The target is an XkdN-like protein from Lactobacillaceae.

Target sequence: MTTSIEAFLAPNVTPIENAEVNFDRFKAPFIVKPLSQAEAETIRKANMKREKNKLGGTTAQLNQNGYVDGLILAAVVQPDLNNADLQKSYGTPGKPLDTLRAMLLAGEYAELGNQVQKVSGFDEEEDVDEVAEDVKN

Starting minibinder sequence: SMSLEERKEEIRELLKKGEFDKAYEKFFNAAEDITDLEEFRKFKKEMLKEIKKEQKKHGGEDPYFSLGFAKMYLSTIEAKLAQ

Predicted structure:
Amino acid sequence: MTTSIEAFLAPNVTPIENAEVNFDRFKAPFIVKPLSQAEAETIRKANMKREKNKLGGTTAQLNQNGYVDGLILAAVVQPDLNNADLQKSYGTPGKPLDTLRAMLLAGEYAELGNQVQKVSGFDEEEDVDEVAEDVKN
Amino acid sequence: SMSLEERKEEIRELLKKGEFDKAYEKFFNAAEDITDLEEFRKFKKEMLKEIKKEQKKHGGEDPYFSLGFAKMYLSTIEAKLAQ
Repeated sequence: MTTSIEAFLAPNVTPIENAEVNFDRFKAPFIVKPLSQAEAETIRKANMKREKNKLGGTTAQLNQNGYVDGLILAAVVQPDLNNADLQKSYGTPGKPLDTLRAMLLAGEYAELGNQVQKVSGFDEEEDVDEVAEDVKN
Repeated sequence: SMSLEERKEEIRELLKKGEFDKAYEKFFNAAEDITDLEEFRKFKKEMLKEIKKEQKKHGGEDPYFSLGFAKMYLSTIEAKLAQ
């Protein structure tokens, strides 16, 4: 049996399911999608800057809050954060990230971020797997 | 300039103090400066384990200082080094 490139073509690959995130204050779930490596790289680059250090060189610095907010914003597929009525109802017209952050309690925003991590394959269970991998070596 | 081992110790001290914003900043800055893929992987694995341990002691959820988002960031650096 030979491996066919057909197995890796985008239409033939099973998509990873979105995650539903239910908050009691809302009558419908939030829905978040997995983030691809390409999406994460784009968002990282958008939130990196090279800063002059005191010795005349440069250092890379991530805007951590901008990066995390950007990842969460990119992952939310429901509600449509670009919807004008939604944005107006929270007093944040033209500002989808500000709308999202206005909608949610701090604990809800943190949980939404946790679900984005999980659906994208980055949760705390991976640390346990890394330890087990070391033992096998 | 500080050696990688000195940078690790600085990160550990910040973690013990619960200064996670500074600890993550130092962690990511050190990670960006590593140019050897195997050294990066060793550093990533060691530091993520230590961060997990210390954050658990300090409790609480923080959307900006989570291991999952840190791992996402580090994976993009790792992919760059693997090219």

All the structures and changes in binding described here are computed predictions rather than measurements.

Against the starting design, the Y73F mutant wins on predicted affinity. Binder position 73, in helix 4, lies against the target's R44, M48, L62 and Y67, and phenylalanine keeps all those contacts. Only the hydroxyl is gone, and a largely greasy site plausibly prefers the plain ring. In binder helix 2, N29 also gains contacts with target A60 and L62, and D33 forms a salt bridge with target R50. This mutant becomes the running best.

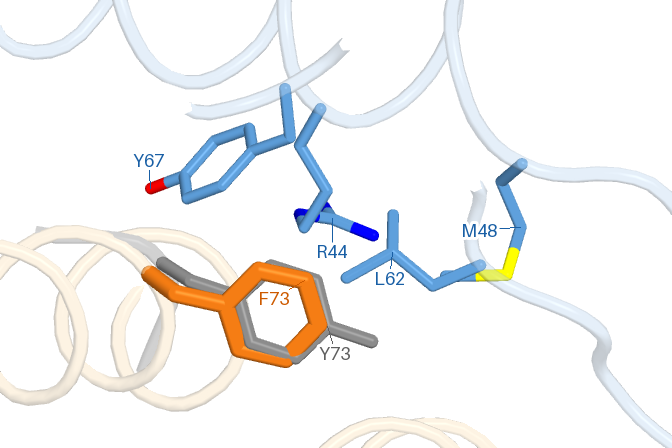
Y73F among target R44, M48, L62 and Y67, with the old side chain in gray, the new one in orange and target residues in blue. Only one of the repeated predictions is pictured each time, with dashes for its possible hydrogen bonds; a bond that most other predictions lack is treated as absent in the text.

As a result of F28A and F73Y together, predicted affinity decreases. In helix 2, the binder's F28 rests on target L62 and Q64, whereas the much smaller alanine reaches only L62. The restored tyrosine misses target M48, and binder N29 lets go of target A60 and L62. Undoing the earlier gain probably costs something, so the alanine's share is unclear. Neither mutation is kept.

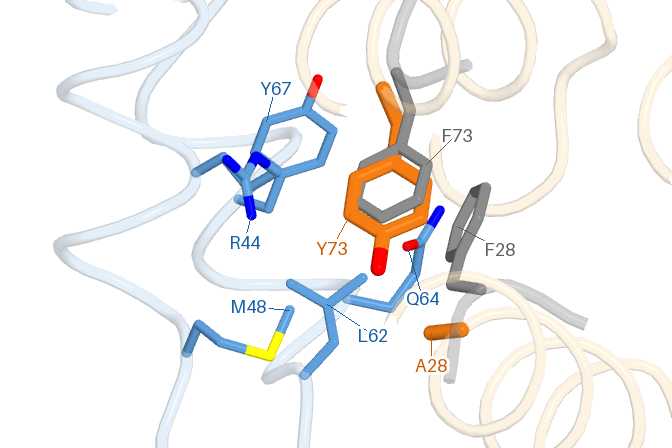
F28A and F73Y with target R44, M48, L62, Q64 and Y67.

Looking at D21K with M72I, the predicted binding verdict is neutral. Binder position 21, in helix 2, only grazes the target near Q64 with either charge. In helix 4, methionine reaches target L35, A40, L71 and F122, while the shorter isoleucine retains just F122. The methionine's extra reach may be worth little, unless the mutations offset each other. The running best is unchanged.

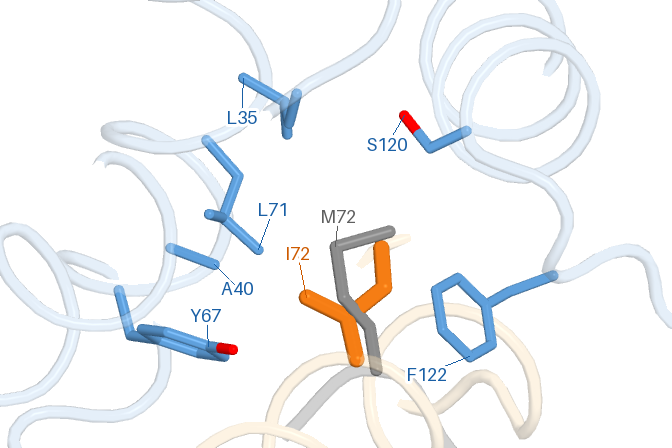
M72I with target L35, A40, Y67, L71, S120 and F122.

Next come D21K and Q55K, and predicted binding holds. The binder's K21 again only brushes target Q64. In helix 3, Q55 has no lasting partner, and a lysine there comes just within reach of target E124 without forming a salt bridge. Both positions seem too peripheral for the added positive charge to count, and neither lysine is retained.

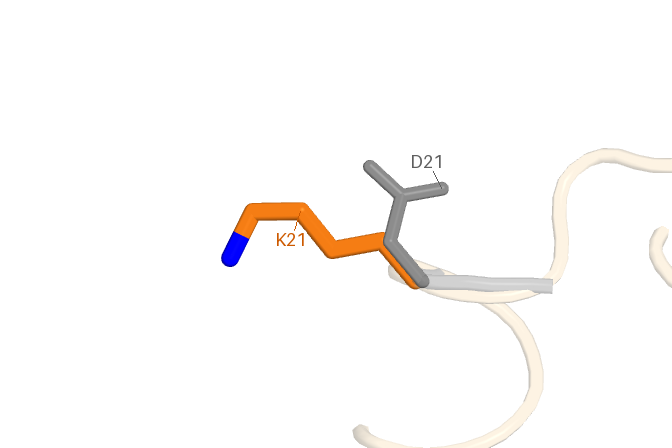
D21K, with no target residue near enough to draw.

The mutant carrying P63V and M72I is predicted to bind more tightly than the running best. In the binder loop before helix 4, proline touches target A110, while valine covers both Y109 and A110, a good match for a branched, nonpolar side chain. Binder I72 again keeps only target F122, and hydrogen bonds to target E124 and Q37 drop out. Since M72I earlier belonged to a neutral pair, valine is the likelier contributor, though it is not tested alone. Both mutations join the running best.

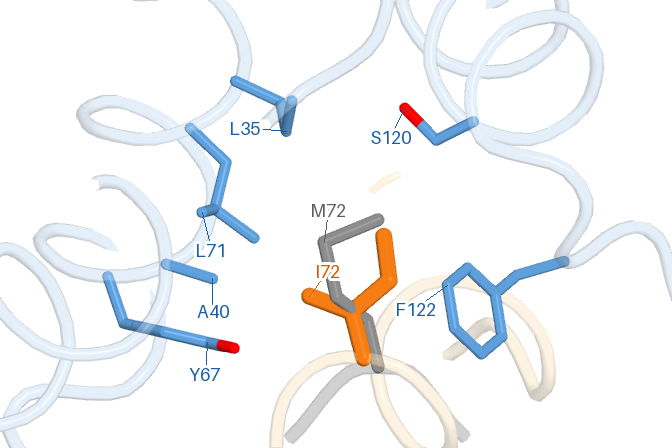
M72I in this pairing, with target L35, A40, Y67, L71, S120 and F122.

Swapped into the running best, L67T impairs predicted binding. The binder's L67, early in helix 4, leans on target E124, and threonine makes no lasting contact. A new salt bridge from binder K71 to target E126 does not make up the difference. Threonine is shorter and less comfortable in a helix, and either could matter. Leucine stays.

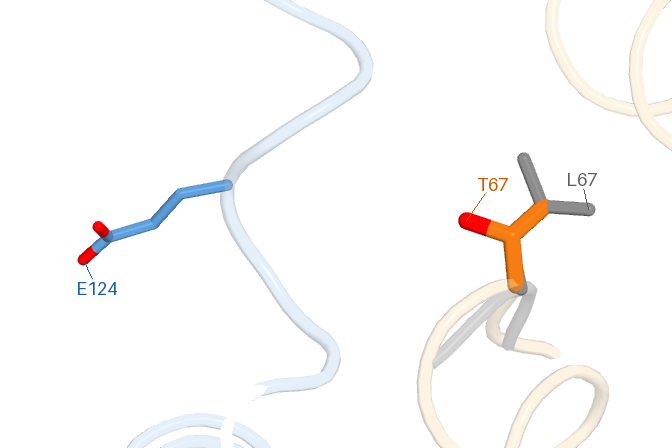
L67T beside target E124.

Against the running best, the E25Q mutant comes out ahead on predicted affinity. The backbone at this helix 2 position hydrogen bonds to target Q64 before and after, but glutamine adds a bond to the backbone of L62, in a target strand. Its amide can donate a hydrogen bond, which a charged glutamate cannot, and that may explain the gain. E25Q is carried forward.

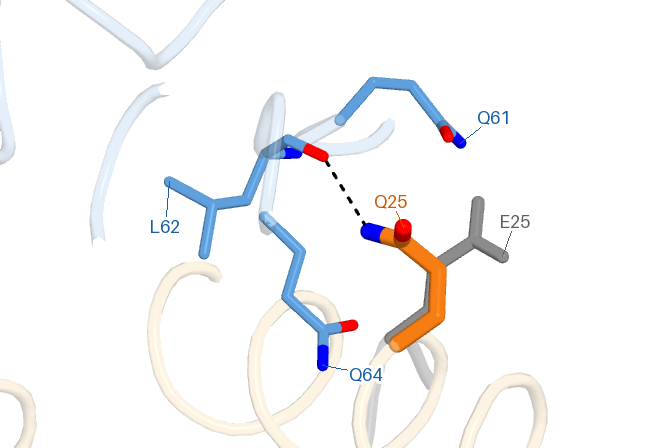
E25Q with target Q61, L62 and Q64.

With L67F, predicted affinity decreases. In the current running best, the binder's leucine only skims target E124, and the larger ring finds no steady partner. Binder Q25 loses its bond to target Q64, and binder V63 leaves target A110. As both threonine and phenylalanine fall short, leucine may help position this end of the helix, though its own slight contact explains little. The mutation is dropped.

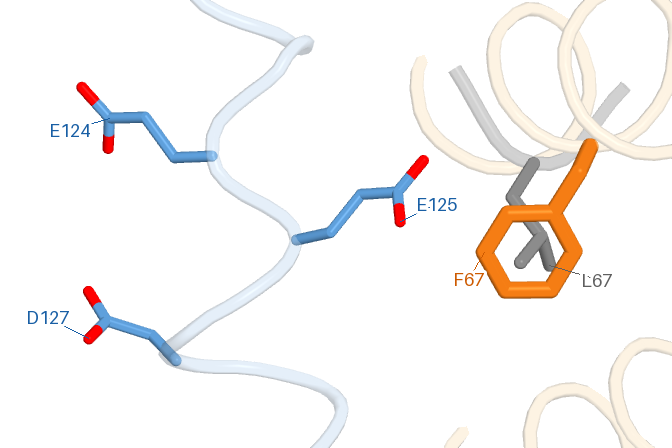
L67F near target E124, E125 and D127.

For D33R with Y64F, the predicted verdict is strongly unfavorable. The binder's D33 pairs with target R50 and hydrogen bonds to the backbone of A60. Arginine does neither and brings a like charge toward R50. In the binder loop, Y64 lies along target N65, V68 and D69 and hydrogen bonds to D69 and R101. Lacking the hydroxyl, phenylalanine ends up by target N114, D123 and E124 instead. Either loss could be serious, and both mutations are discarded.

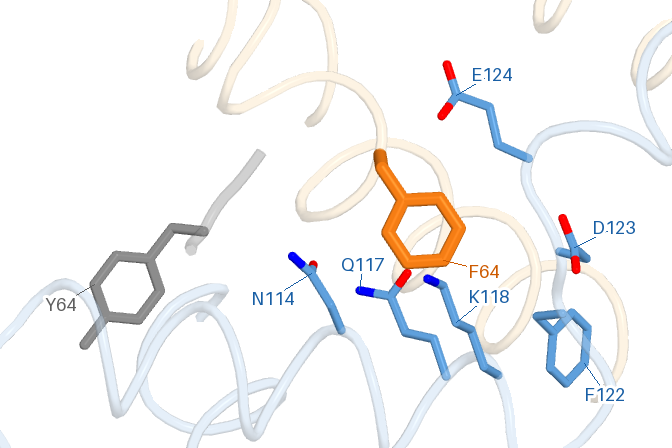
Y64F with target N114, Q117, K118, F122, D123 and E124, the old binder overlaid on the new pose.

The next mutation is F65Q, and binding is expected to stay about the same. This binder loop residue makes only glancing contact with target Q64, whether it is aromatic or polar. The ring therefore seems to contribute little that glutamine cannot, and the running best stands.

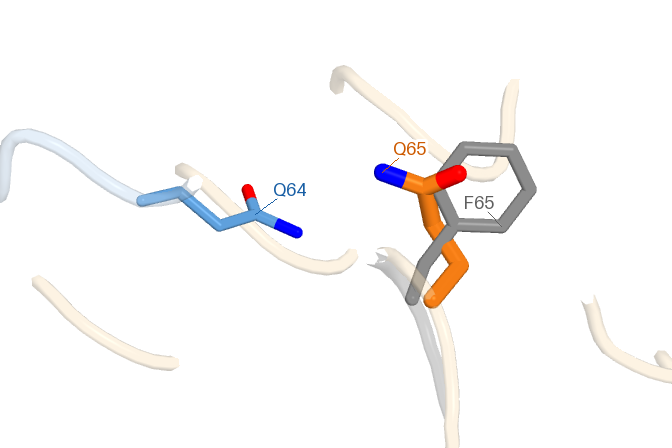
F65Q next to target Q64.

F73R is predicted to bind far more loosely than the running best. The binder's phenylalanine sits among target R44, M48, L62 and Y67, but with arginine the complex cannot be modelled with confidence, so there are no new contacts to read. A positive charge in mostly nonpolar surroundings, next to the target's own R44, is a likely cause. That agrees with the earlier preference for phenylalanine over tyrosine, and F73 remains.

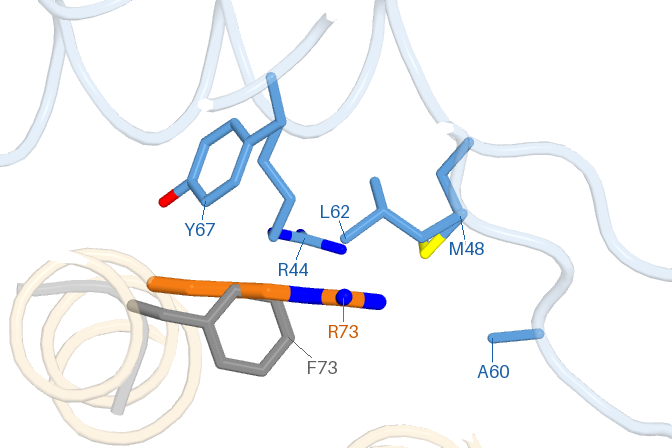
F73R with target R44, M48, A60, L62 and Y67.

Introduced into the running best, K52E weakens predicted binding. From helix 3, the binder's lysine makes a salt bridge with D127, in a very acidic stretch of the target. Glutamate puts a negative charge next to that same aspartate. Trading attraction for repulsion is the simplest reading, and the lysine is kept.

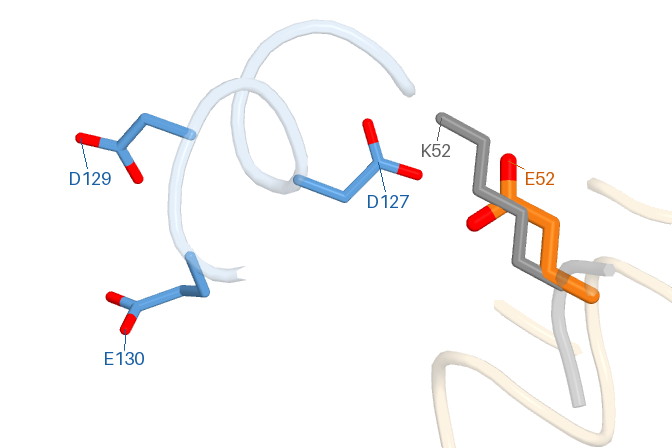
K52E facing target D127, D129 and E130.

Against the running best, the mutant with F28L and K49L loses on predicted affinity. Like alanine before it, leucine at binder position 28 keeps target L62 but misses Q64, suggesting that the ring is needed to span both. In helix 3, binder K49 hardly reaches target D129, and its replacement settles against target V135. That new nonpolar contact does not rescue the pair, although the blame cannot be divided. Neither mutation goes forward.

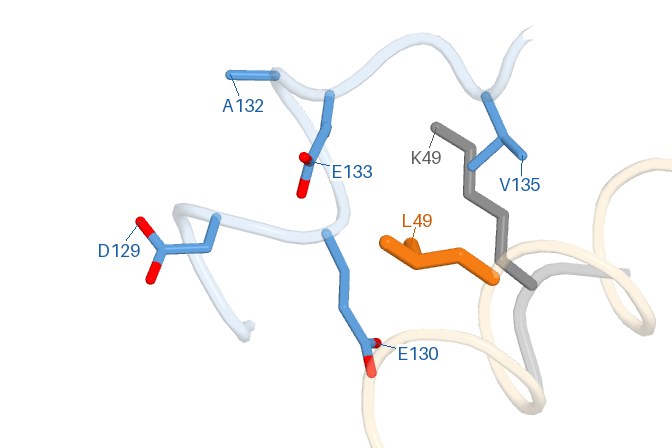
K49L with target D129, E130, A132, E133 and V135.

After I72A, predicted affinity holds. Even alanine at this helix 4 position touches target F122, and the binder's F69 picks up contact with that ring as binder K71 loses it. Side-chain size appears to matter little here, in keeping with the neutral pair that first shortened the methionine. With nothing gained, isoleucine stays.

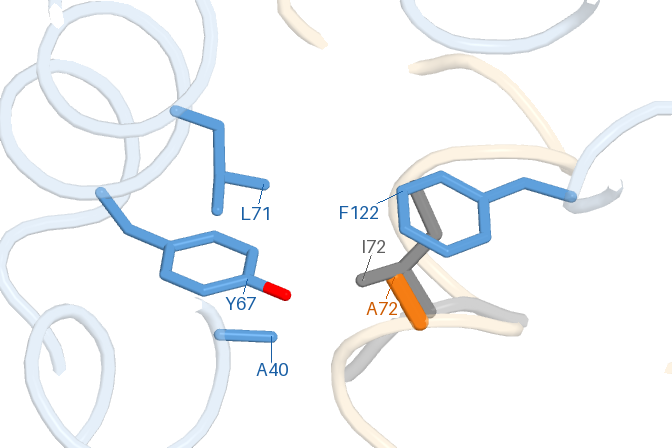
I72A with target A40, Y67, L71 and F122.

Looking at D33I with G68L, the predicted verdict is heavily unfavorable, and no reliable bound arrangement emerges. Isoleucine cannot reproduce the salt bridge from binder D33 to target R50, or its side-chain hydrogen bonding. The binder's G68, in helix 4, sits just off target Q117, F122 and E124, where a leucine may not have room. Either mutation could be responsible, and both are set aside.

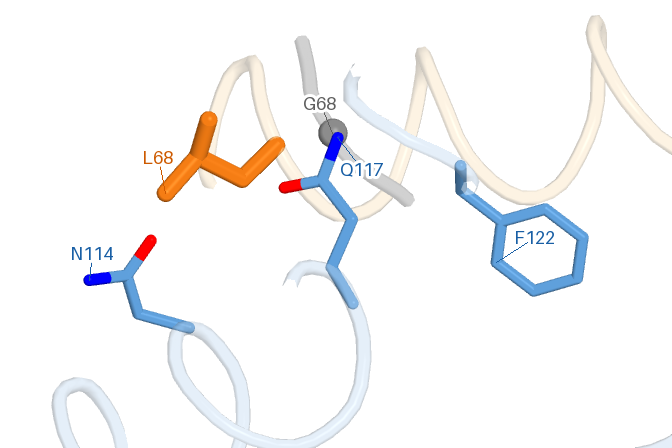
G68L with target N114, Q117 and F122.

Then comes F65V, and predicted binding worsens. Valine in this binder loop actually touches more than phenylalanine does, resting on target Q64 and V68. Its neighbors fare less well: binder V63 leaves target A110, and the backbone of binder Y64 loses its bond to target Q64. Since glutamine is tolerated, the trouble may be valine's branching close to the backbone, which could reshape the loop. Phenylalanine is retained.

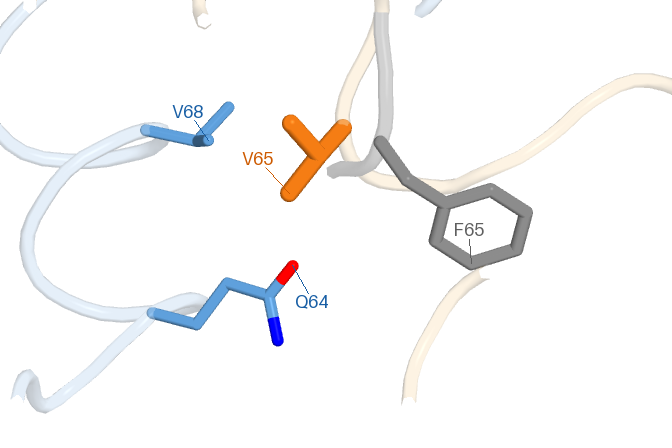
F65V with target Q64 and V68.

S75K is probably looser than the running best, going by the prediction. The binder's serine, in helix 4, hydrogen bonds to target Q37 through both its side chain and its backbone, and also touches target F122. Lysine keeps only the F122 contact. A short hydroxyl side chain seems better placed for Q37 than a long, charged one, so serine stays.

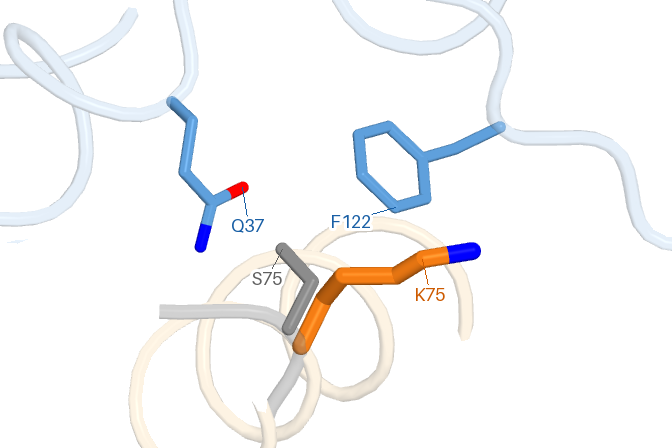
S75K with target Q37 and F122.

Swapped into the running best, V63T sharply impairs predicted binding. Threonine has nearly valine's shape, with a hydroxyl replacing a methyl, yet it holds on to neither Y109 nor A110 of the target. Binder F65 moves onto target A110 and G113, while binder Q25 and Y64 lose their backbone bonds to target Q64. With proline workable and valine part of an improved pair, this spot appears to want nonpolar character. Valine remains.

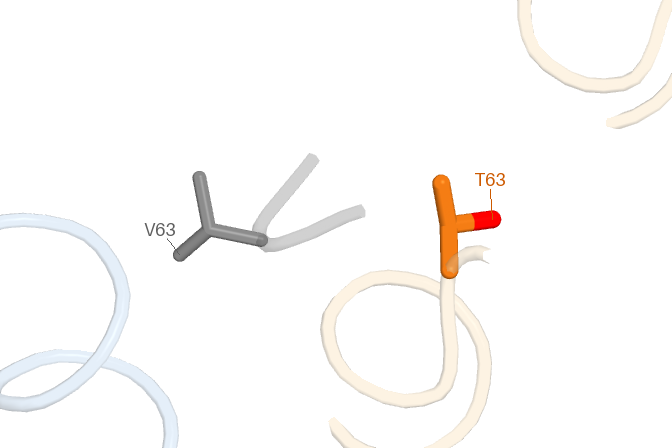
V63T, with the old binder overlaid on the new pose and no target residue close enough to draw.

Against the running best, the mutant with D33S and E61R loses badly on predicted affinity. Serine gives up binder D33's hold on target R50 and A60. In the binder loop, arginine removes the like-charge encounter between E61 and target E124 but finds no partner. The binder shifts on the target, and its N29 loses target A60 and L62. Every mutant that replaces D33 suffers a large predicted loss, which points to the aspartate, although each also carries another mutation. Neither change is kept.

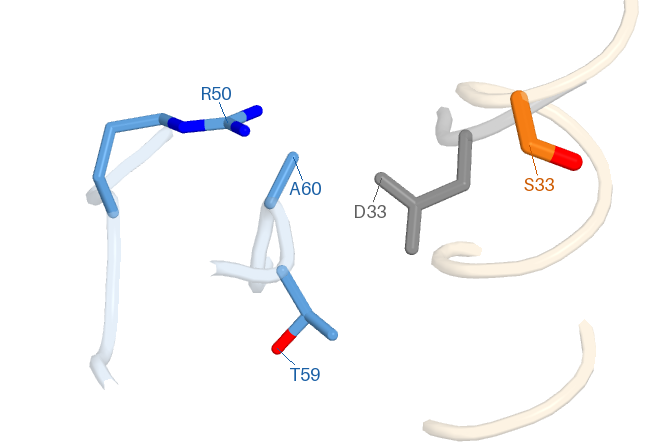
D33S with target R50, T59 and A60.

The best design overall carries E25Q, P63V, M72I and Y73F. It is predicted to bind far better than the starting design, and its interface is modelled with confidence.

Final sequence: SMSLEERKEEIRELLKKGEFDKAYQKFFNAAEDITDLEEFRKFKKEMLKEIKKEQKKHGGEDVYFSLGFAKIFLSTIEAKLAQ

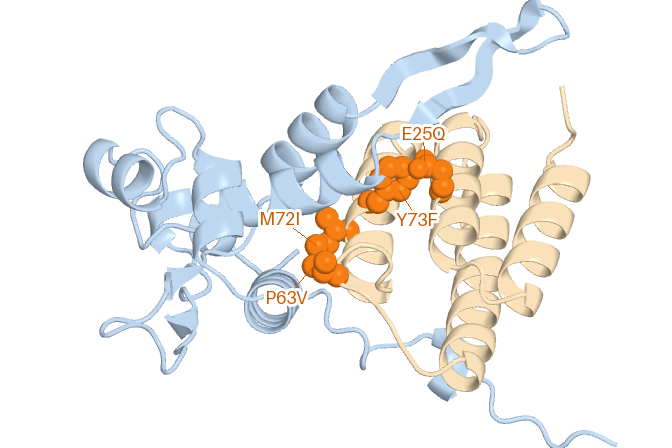
The final complex, with the target in pale blue, the binder in pale orange and the side chains that differ from the start as orange spheres.

For this target, the predictions favor nonpolar side chains at two well-tested binder positions: phenylalanine at 73, against target M48, L62 and Y67, and valine at 63, against target Y109 and A110. Binder F69 also packs broadly, including on target V68, L71, I72 and V116, though it is never varied.

Around these, they favor well-matched polar groups on the binder: glutamine at 25 for the backbone of target L62, lysine at 52 for target D127, and serine at 75 for target Q37. Aspartate at 33 for target R50, tyrosine at 64 for target D69 and R101, phenylalanine at 28 and glycine at 68 all look worth keeping, with the caution that each is only replaced as part of a pair. Leucine does best of the residues tried at 67. Binder position 72 tolerates a small side chain, and 21 and 55 seem to matter little.

The predictions argue most strongly against arginine at binder position 73, a polar side chain at 63 and, less directly, giving up the acid at 33. They also disfavor an acid at 52, lysine at 75 and valine at 65, where additional contacts with the target still come with weaker predicted binding.